Client: What is the target, and where does the binder sit on it?

Consultant: It is the bacterial transcriptional regulatory protein TcrA, possibly just one domain of it. The site combines a largely hydrophobic helix face with neighboring loops and strand ends that carry several charges. The structures and binding outcomes here are all computed predictions, not measurements.

Client: Here is the target sequence: MVRILVVEDEAVLARALRRGLQAEGFAVDVAPDGESGLTLALDGDHDVVVLDLMLPGRSGIEILREMRAEEVWTPVLVLSAKDSDADVTRGLDVGADDYLPKPFAFTVLVARLRALLRRGAPPRPAVLRAGALTLDPATREVRRDGEPVELTTRETALLEHLMRRPGEVLTKVELRDHVWDAAGDDLNVVEVYVGYLRRKLGRSAVETVRGAGYRVVGR

And here is the starting minibinder, of 94 residues: DERYEFDDLFIFASPRKDSDGKDILSIVFWNKKSGSGPFIIFQSIADLKKDGKEKSLEKELKELIAFLRKNIKNEKTYEKVVKVLRKVFEEFAQ

Predicted starting complex, target first:
Amino acid sequence: MVRILVVEDEAVLARALRRGLQAEGFAVDVAPDGESGLTLALDGDHDVVVLDLMLPGRSGIEILREMRAEEVWTPVLVLSAKDSDADVTRGLDVGADDYLPKPFAFTVLVARLRALLRRGAPPRPAVLRAGALTLDPATREVRRDGEPVELTTRETALLEHLMRRPGEVLTKVELRDHVWDAAGDDLNVVEVYVGYLRRKLGRSAVETVRGAGYRVVGR
Amino acid sequence: DERYEFDDLFIFASPRKDSDGKDILSIVFWNKKSGSGPFIIFQSIADLKKDGKEKSLEKELKELIAFLRKNIKNEKTYEKVVKVLRKVFEEFAQ
Repeated sequence: MVRILVVEDEAVLARALRRGLQAEGFAVDVAPDGESGLTLALDGDHDVVVLDLMLPGRSGIEILREMRAEEVWTPVLVLSAKDSDADVTRGLDVGADDYLPKPFAFTVLVARLRALLRRGAPPRPAVLRAGALTLDPATREVRRDGEPVELTTRETALLEHLMRRPGEVLTKVELRDHVWDAAGDDLNVVEVYVGYLRRKLGRSAVETVRGAGYRVVGR
Repeated sequence: DERYEFDDLFIFASPRKDSDGKDILSIVFWNKKSGSGPFIIFQSIADLKKDGKEKSLEKELKELIAFLRKNIKNEKTYEKVVKVLRKVFEEFAQ
């Protein structure tokens, strides 16, 4: 799964971005301030960074400058305020890869992120394995016994979340909240999509643990 | 922070400070359906001085309304959203 770092201090916006990007099939880490944002960005474990310049304390420009000074070339999409032509110019001069002025539609954010991901070859997480299944988070390619299997965005996101915790029983509530927006969705959606995974990947691909939830085999 | 709910949208309005101590108003339009993500994200910066504050907010509201006209097709939904935004901006301006 492609990993996105979102650096955003405003809790409602950060949650909206995380849930929206998770629904698009991305893994999302949120840094709520400039210090944690810098720490996570310098780890180099993310495929792209969404960076709000309007952070308290350590500014988004400073984070970007430090990333490039440390030769961390993770693509960066800057979120800018409408009246911040100077901030956009400074961000691009320091090494931002794209910018997105506010207001913006969420679909435009996703399109810009996908364009950045097509241009670079950032560090990628290891291929996930569970028994006969493999999932490459970077390409979203799923294989059973080495043979490719086509999954939808939602099916892939559900499978990935399970495969990142092999052998763990994950509750329906956790699966719904991580893969779907918690607001308004019935827990029944998890059961339906587990059924879809079993149809495409085999009945043993996902184990039901009665009264507790679901898991994939350890490994 | 204030939350408004109607039809299939949430509107979250969050007054806060930027890194320079300026007042900003963040507004997120969020689809109630799980997994659709946010619809529109808006932030504005207003001059804290009384004479500039009302003019800056009025301009920002006008521009946000124009942006929403392009992005909300349902006329009844658009009219409801505009009413909520006018209330939010009036409260932020006080």

The first mutant of the binder combines Arg16Lys, Asp18Asn, Ser19Glu and Phe39Leu. What happens?

Consultant: Arg16 forms salt bridges with the target's Glu8 and Asp9 and rests against Glu10. Asp18 touches the target's Met54, Ser19 skims the loop around Pro56, and Phe39 makes a backbone hydrogen bond with Phe106. The mutant is predicted to bind more tightly and becomes the current lead. The binder shifts: Lys16 lies against Glu10, Asn18 has no lasting contact, Glu19 meets Pro56, and Leu39 keeps the backbone bond. No single mutation can take the credit.

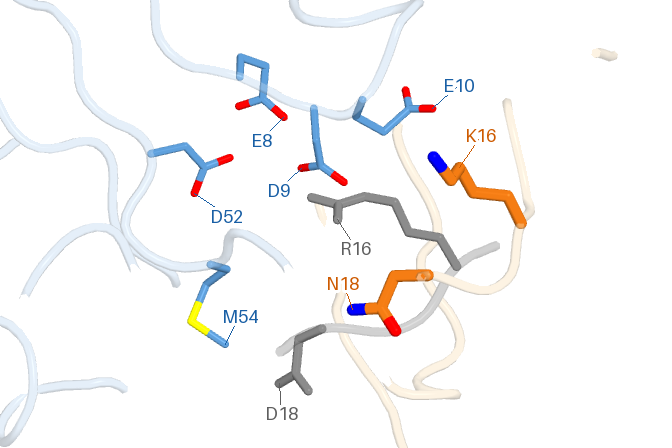
Arg16Lys and Asp18Asn near the target's Glu8, Asp9, Glu10 and Met54, with old side chains gray, new ones orange and target residues blue. Each close-up shows one of several predicted models, with close polar atoms joined by dashes; the text follows the consensus of the predictions, so the two can differ.

Client: What about Lys16Leu?

Consultant: Lys16 lies against the target's Glu10. Predicted affinity drops sharply, and no reliable complex emerges. Leucine is greasy and uncharged, probably a poor match for this acidic patch.

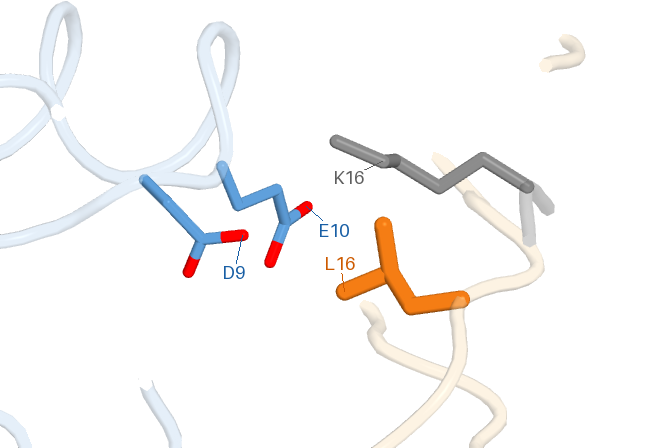
Lys16Leu beside the target's Asp9 and Glu10.

Client: And Phe42Gln?

Consultant: Phe42, on the binder's fourth strand, rests on the target's Pro103. This mutation is predicted to destabilize the complex severely, leaving the binder's position uncertain. Aromatic rings stack well on proline, and a flexible, polar amide presumably cannot replace that surface.

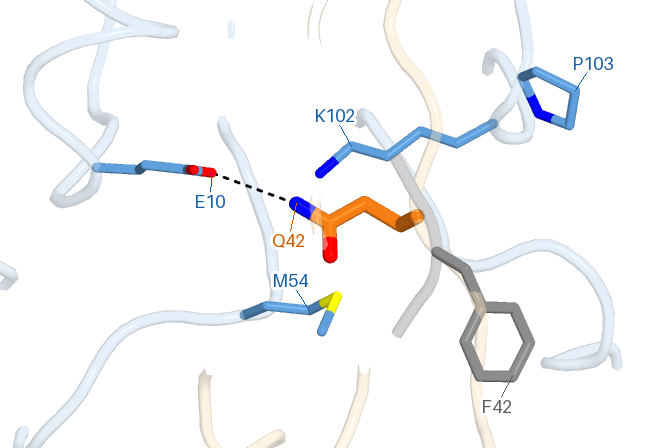
Phe42Gln with the target's Lys102 and Pro103.

Client: How about Ile40Val, Phe42Leu and Phe67Tyr together?

Consultant: Ile40 only brushes the target's Pro103 to Ala105. Phe42 covers Pro103, and Phe67, from the binder's first helix, touches Pro103 and Phe104. The mutant is predicted to bind far worse, with no dependable placement. Losing the ring at 42 is a plausible cause, but all three mutations disturb the same patch.

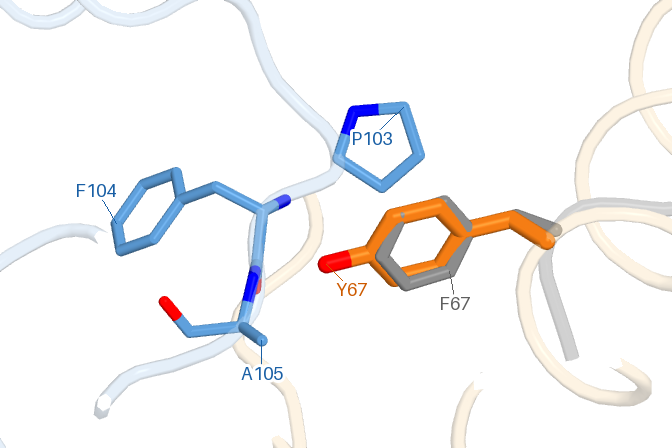
Phe67Tyr near the target's Pro103, Phe104 and Ala105.

Client: What does Phe12Glu do?

Consultant: In the current lead, Phe12 on the second strand just grazes the target's Val12. Predicted affinity increases greatly, and this mutant takes over as the current lead. Glu12 lies against Val12 and forms a salt bridge with the target's Arg15. An underused ring gives way to a complementary charge, which likely explains the gain.

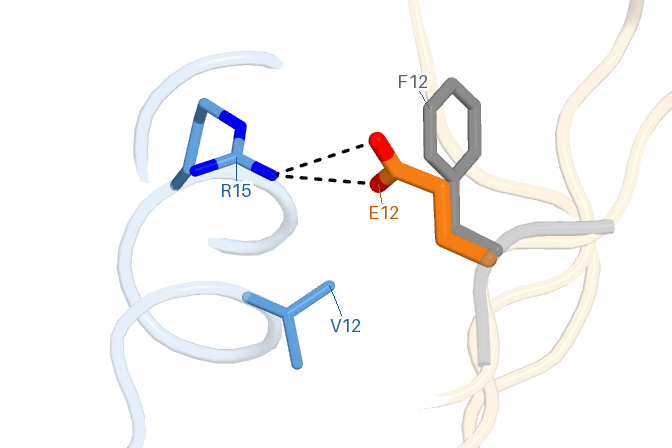
Phe12Glu with the target's Val12 and Arg15.

Client: Suppose we combine Ser14Leu, Phe42Tyr, Gln43Trp and Ser56Ala?

Consultant: Ser14 touches the target's Val12, and Phe42 its Pro103. Gln43 sits against Leu13 and hydrogen-bonds to Lys102, while Ser56 has no regular partner. This mutant is predicted to bind much more weakly, and the model cannot place it with confidence. Three interface side chains grow at once, so crowding is a reasonable guess.

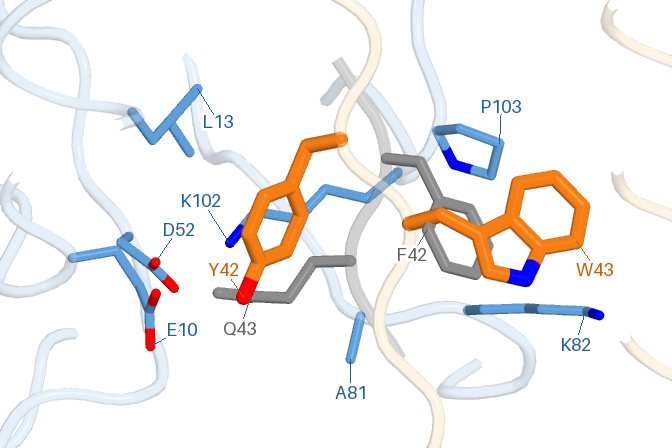
Gln43Trp and Phe42Tyr among the target's Leu13, Lys102 and Pro103.

Client: What about Glu12Gln?

Consultant: Glu12 touches the target's Val12 and pairs with Arg15. With glutamine, predicted affinity is far lower. Gln12 still reaches Val12, but the salt bridge is gone. The two side chains are nearly the same shape, so this points strongly to the negative charge as what matters.

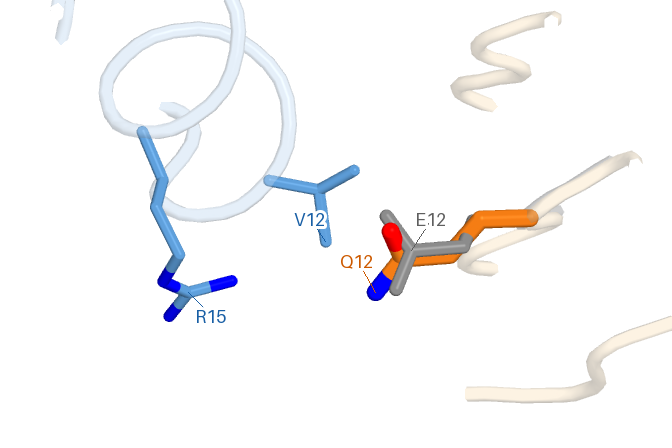
Glu12Gln beside the target's Val12 and Arg15.

Client: And Ser56Arg?

Consultant: Ser56, in the first helix, has no lasting contact with the target. Predicted affinity is essentially unchanged, so the current lead stays. Arg56 finds no partner either, and an added charge probably does little without one.

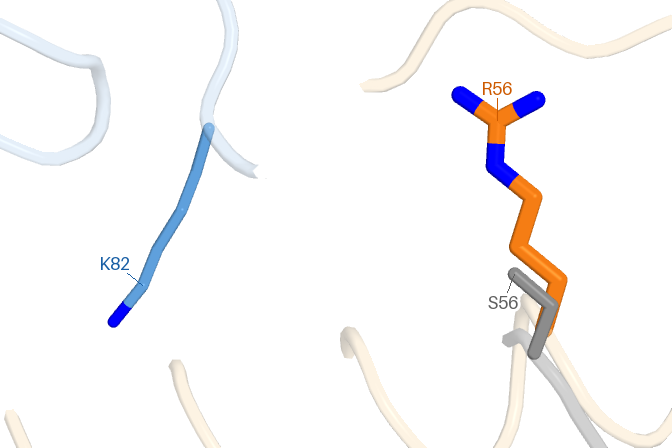
Ser56Arg with the target's Lys82.

Client: How does Ser26Asn fare?

Consultant: Ser26, on the third strand, lightly touches the target's Glu10, Val12 and Leu13. The mutant is predicted to bind about as well as the current lead and is not kept. Asn26 hydrogen-bonds to Glu10 and meets Leu13, but the binder's Glu12 and Val28 lose contact with Val12, and its Ile41 with Leu13. The gains and losses may cancel.

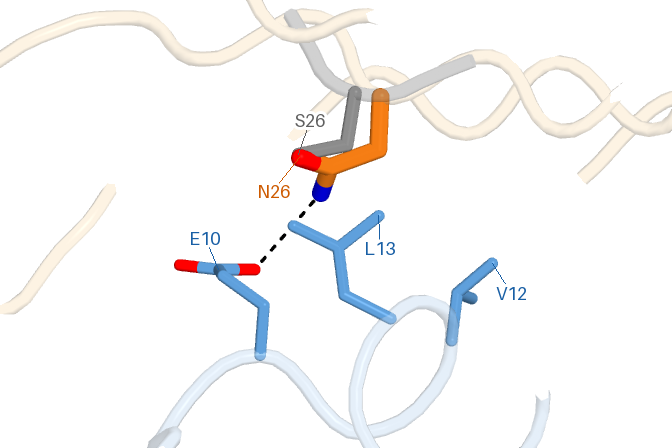
Ser26Asn among the target's Glu10, Val12 and Leu13.

Client: What of Asn31Asp, Gly37Ile and Ser44Tyr?

Consultant: Asn31 and Ser44 make no sustained target contact, and Gly37, in a loop, only skims the target's Gly20. Together the mutations are predicted to stabilize the complex, and all three pass into the current lead. None of the new side chains holds a target contact, so the contacts do not explain the gain.

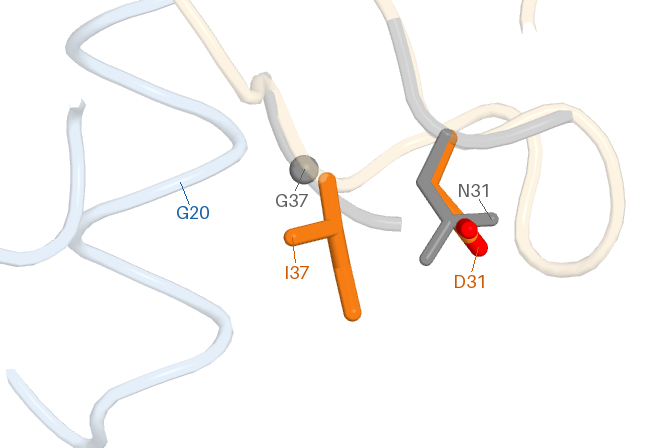
Gly37Ile and Asn31Asp, with the target's Gly20.

Client: What happens with Ser14Arg, Ser26Glu and Glu60Lys?

Consultant: In the current lead, Ser14 touches the target's Val12, Ser26 touches Glu10 and Leu13, and Glu60 sits near the like-charged Asp83. Predicted affinity decreases steeply. Arg14 forms a salt bridge with Glu10, and Lys60 with Asp83, but Glu26 lands close to the target's Glu8 and Glu10, and the binder's Glu12, Lys16 and Val28 lose some packing. Repulsion and disturbed fit may outweigh the new charge pairs.

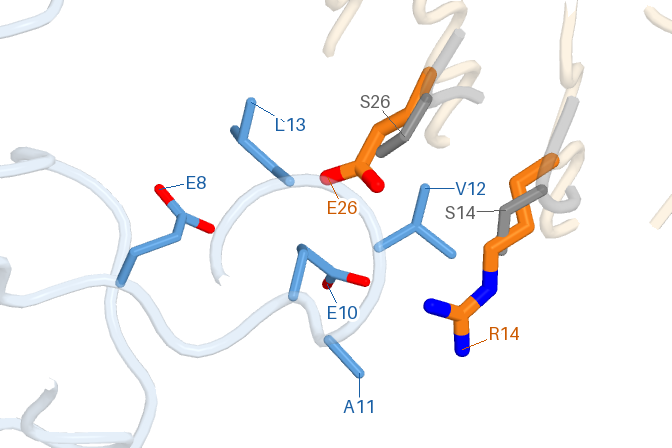
Ser26Glu and Ser14Arg near the target's Glu8, Glu10, Val12 and Leu13.

Client: And Lys16Leu with Gly35Tyr and Asn71Tyr?

Consultant: Lys16 now both touches the target's Glu10 and forms a salt bridge with it. Gly35 is only marginally in contact with Arg19, as is Asn71 with Ala105. The mutant is predicted to bind far more weakly, with no trustworthy arrangement. Lys16Leu did the same alone in an earlier lead, making it the likeliest cause.

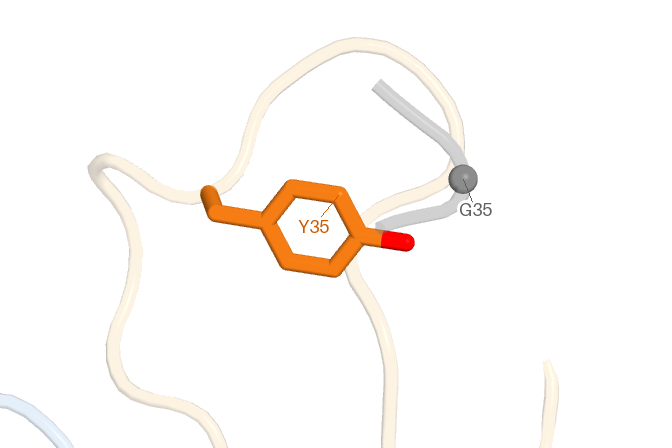
Gly35Tyr, with the mutant laid onto the earlier design's position and no target residue close enough to draw.

Client: What about Lys16Arg, Ile45Val and Glu60Lys?

Consultant: Lys16 pairs with the target's Glu10, Ile45 rests on Met54, and Glu60 is close to Asp83. Predicted affinity hardly moves, and the current lead stands. Arg16 bridges to both Asp9 and Glu10, and Lys60 hydrogen-bonds to the backbone of Ala81. However, Val45 scarcely reaches Met54, and the binder's Glu63 loses its salt bridge with Lys82. Either positive residue seems workable at 16, though offsetting effects could be hidden here.

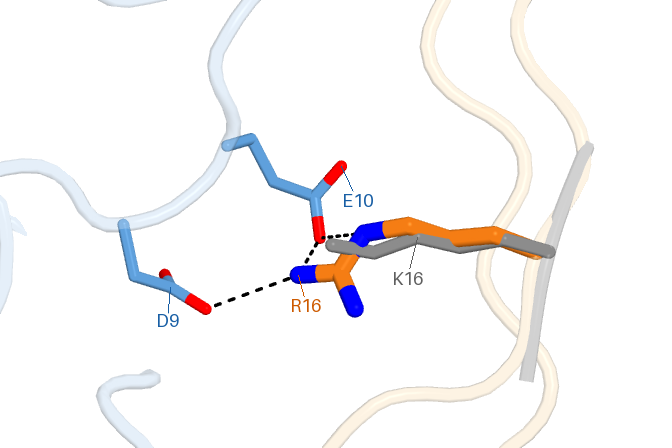
Lys16Arg with the target's Asp9 and Glu10.

Client: How do Asp20Met, Phe42Tyr, Gln43Ile and Ile45Glu do together?

Consultant: Asp20 brushes the target's Pro56, Phe42 covers Pro103, Gln43 touches Leu13 and hydrogen-bonds to Lys102, and Ile45 contacts Met54. The set is predicted to destabilize the complex greatly. Met20 has no stable contact, and Tyr42 stays on Pro103. Ile43 keeps the packing but loses the hydrogen bond, Glu45 brings a negative charge near the target's Asp52, and the binder's Glu63 parts from Lys82. Any of these could contribute.

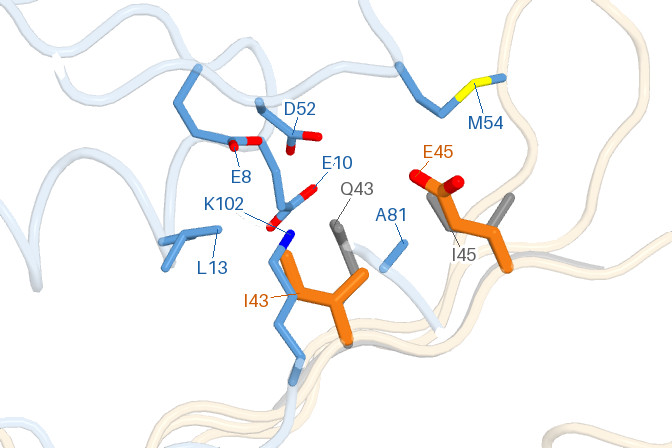
Gln43Ile and Ile45Glu around the target's Leu13, Asp52, Met54 and Lys102.

Client: And Ser14Gly, Ile24Val, Val28Ile and Glu60Asp?

Consultant: Ser14 touches the target's Val12, Ile24 grazes Glu10, Val28 sits against Val12 and Ala16, and Glu60 lies near Asp83. Predicted affinity is much lower, and no convincing complex forms. The mutations look mild, but glycine can loosen a strand, and isoleucine may overfill the space against the target's helix. Neither is tested alone.

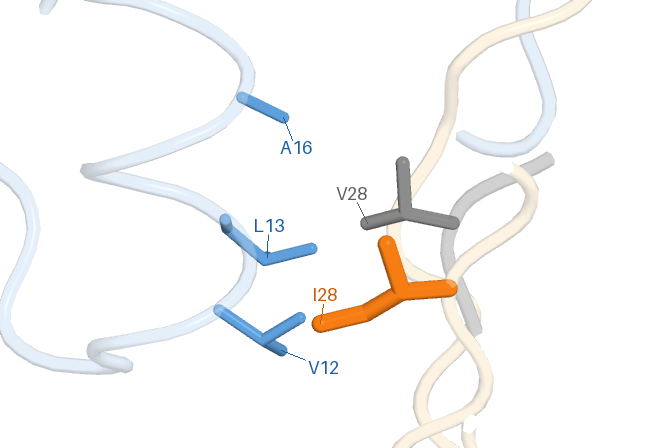
Val28Ile near the target's Val12, Leu13 and Ala16, with the mutant laid onto the earlier design's position.

Client: What does Phe42His do by itself?

Consultant: Phe42 rests on the target's Pro103. The mutant is predicted to bind much worse. His42 contacts Leu13 and Lys102 instead, hydrogen-bonding to the latter. As with glutamine here, a polar group seems a poor substitute for a hydrophobic ring on the proline, even when it gains a hydrogen bond.

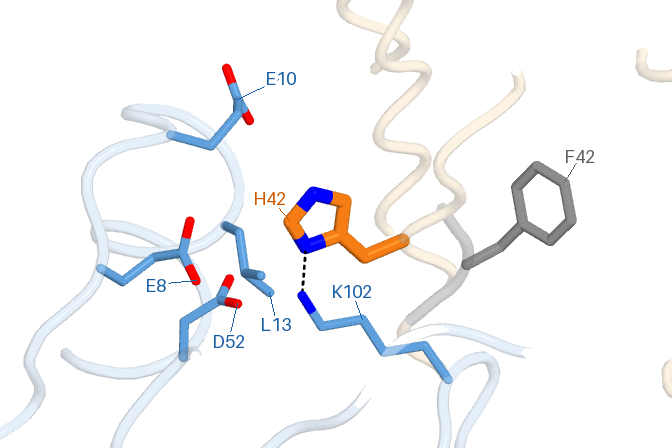
Phe42His near the target's Leu13 and Lys102, with the old binder laid onto the new position.

Client: What if Phe42His comes with Ser14Gly and Tyr44Phe?

Consultant: Phe42 and Ser14 touch the target's Pro103 and Val12 respectively, while Tyr44 has no consistent target contact. Predicted affinity decreases drastically, and the binding arrangement is unresolved. His42 alone causes a large predicted loss, so this says little about the other two.

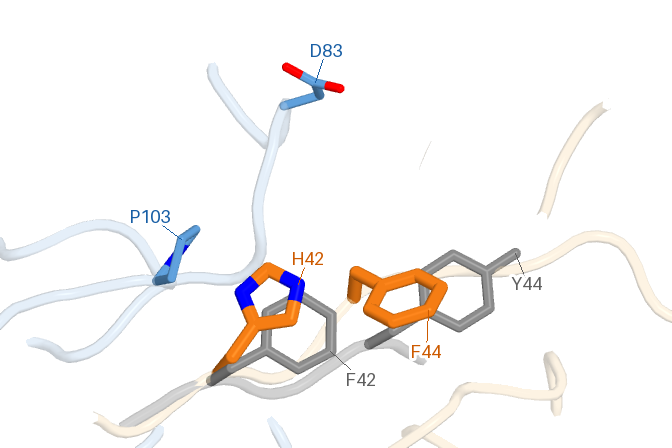
Phe42His and Tyr44Phe with the target's Asp83 and Pro103.

Client: How about Glu12Phe, Ser36Trp, Tyr44His and Phe67Tyr?

Consultant: Glu12 touches the target's Val12 and pairs with Arg15, Ser36 skims Arg19 and Gly20, Tyr44 has no partner, and Phe67 lies on Pro103 and Phe104. The mutant is predicted to bind more weakly and is set aside. Phe12 keeps Val12 but gives up the salt bridge, the likely cost. Trp36 and His44 add almost no contact. Tyr67 keeps its packing and hydrogen-bonds to the backbone of Ala105, though its own effect cannot be separated.

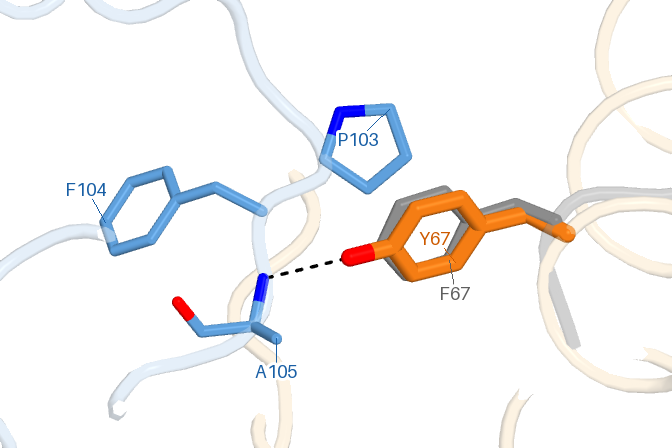
Phe67Tyr against the target's Pro103, Phe104 and Ala105.

Client: Which design comes out best overall?

Consultant: The current lead, carrying Phe12Glu, Arg16Lys, Asp18Asn, Ser19Glu, Asn31Asp, Gly37Ile, Phe39Leu and Ser44Tyr. It is predicted to bind far more tightly than the starting design, with a confidently modelled interface.

Its sequence is: DERYEFDDLFIEASPKKNEDGKDILSIVFWDKKSGSIPLIIFQYIADLKKDGKEKSLEKELKELIAFLRKNIKNEKTYEKVVKVLRKVFEEFAQ

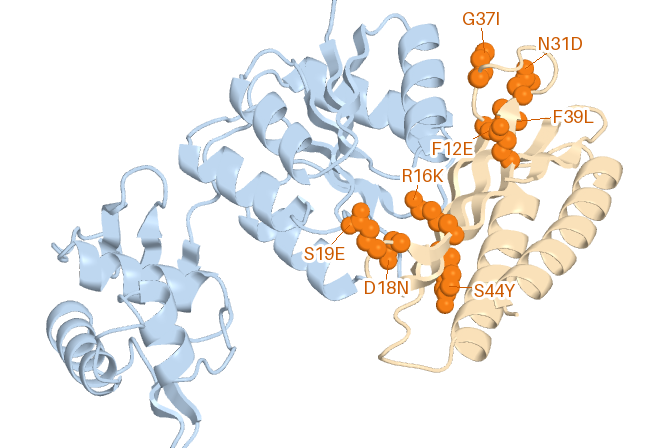
The whole final complex, with the target pale blue, the binder pale orange and side chains that differ from the start as orange spheres.

Client: So what does this target want from a binder?

Consultant: The predictions favor a strand laid along the target's Lys102 to Phe106, with backbone hydrogen bonds from binder positions 39 and 41 to Phe106 and Phe104. Hydrophobic side chains surround it: the binder's Ile41 meets Leu13, Leu17 and Phe104, its Phe42, Leu64 and Phe67 cover Pro103, and its Ile45 meets Met54. Phenylalanine at 42 has the firmest support, since every mutant replacing it is predicted to bind far worse. Gln43 adds a hydrogen bond to Lys102, while the binder's Ser14, Val28, Trp30 and Pro38 line the target's helix, though none of these is tested alone.

They also favor matched charges: glutamate at 12 for the target's Arg15, and lysine or arginine at 16 for the acidic patch around Glu10. The binder's Glu63 pairs with Lys82 as well. They disfavor a neutral residue at 12, leucine at 16 and polar replacements at 42. Less certainly, they argue against acids at 26 or 45, which face the target's own acids, and against adding a salt bridge or hydrogen bond at the expense of existing packing.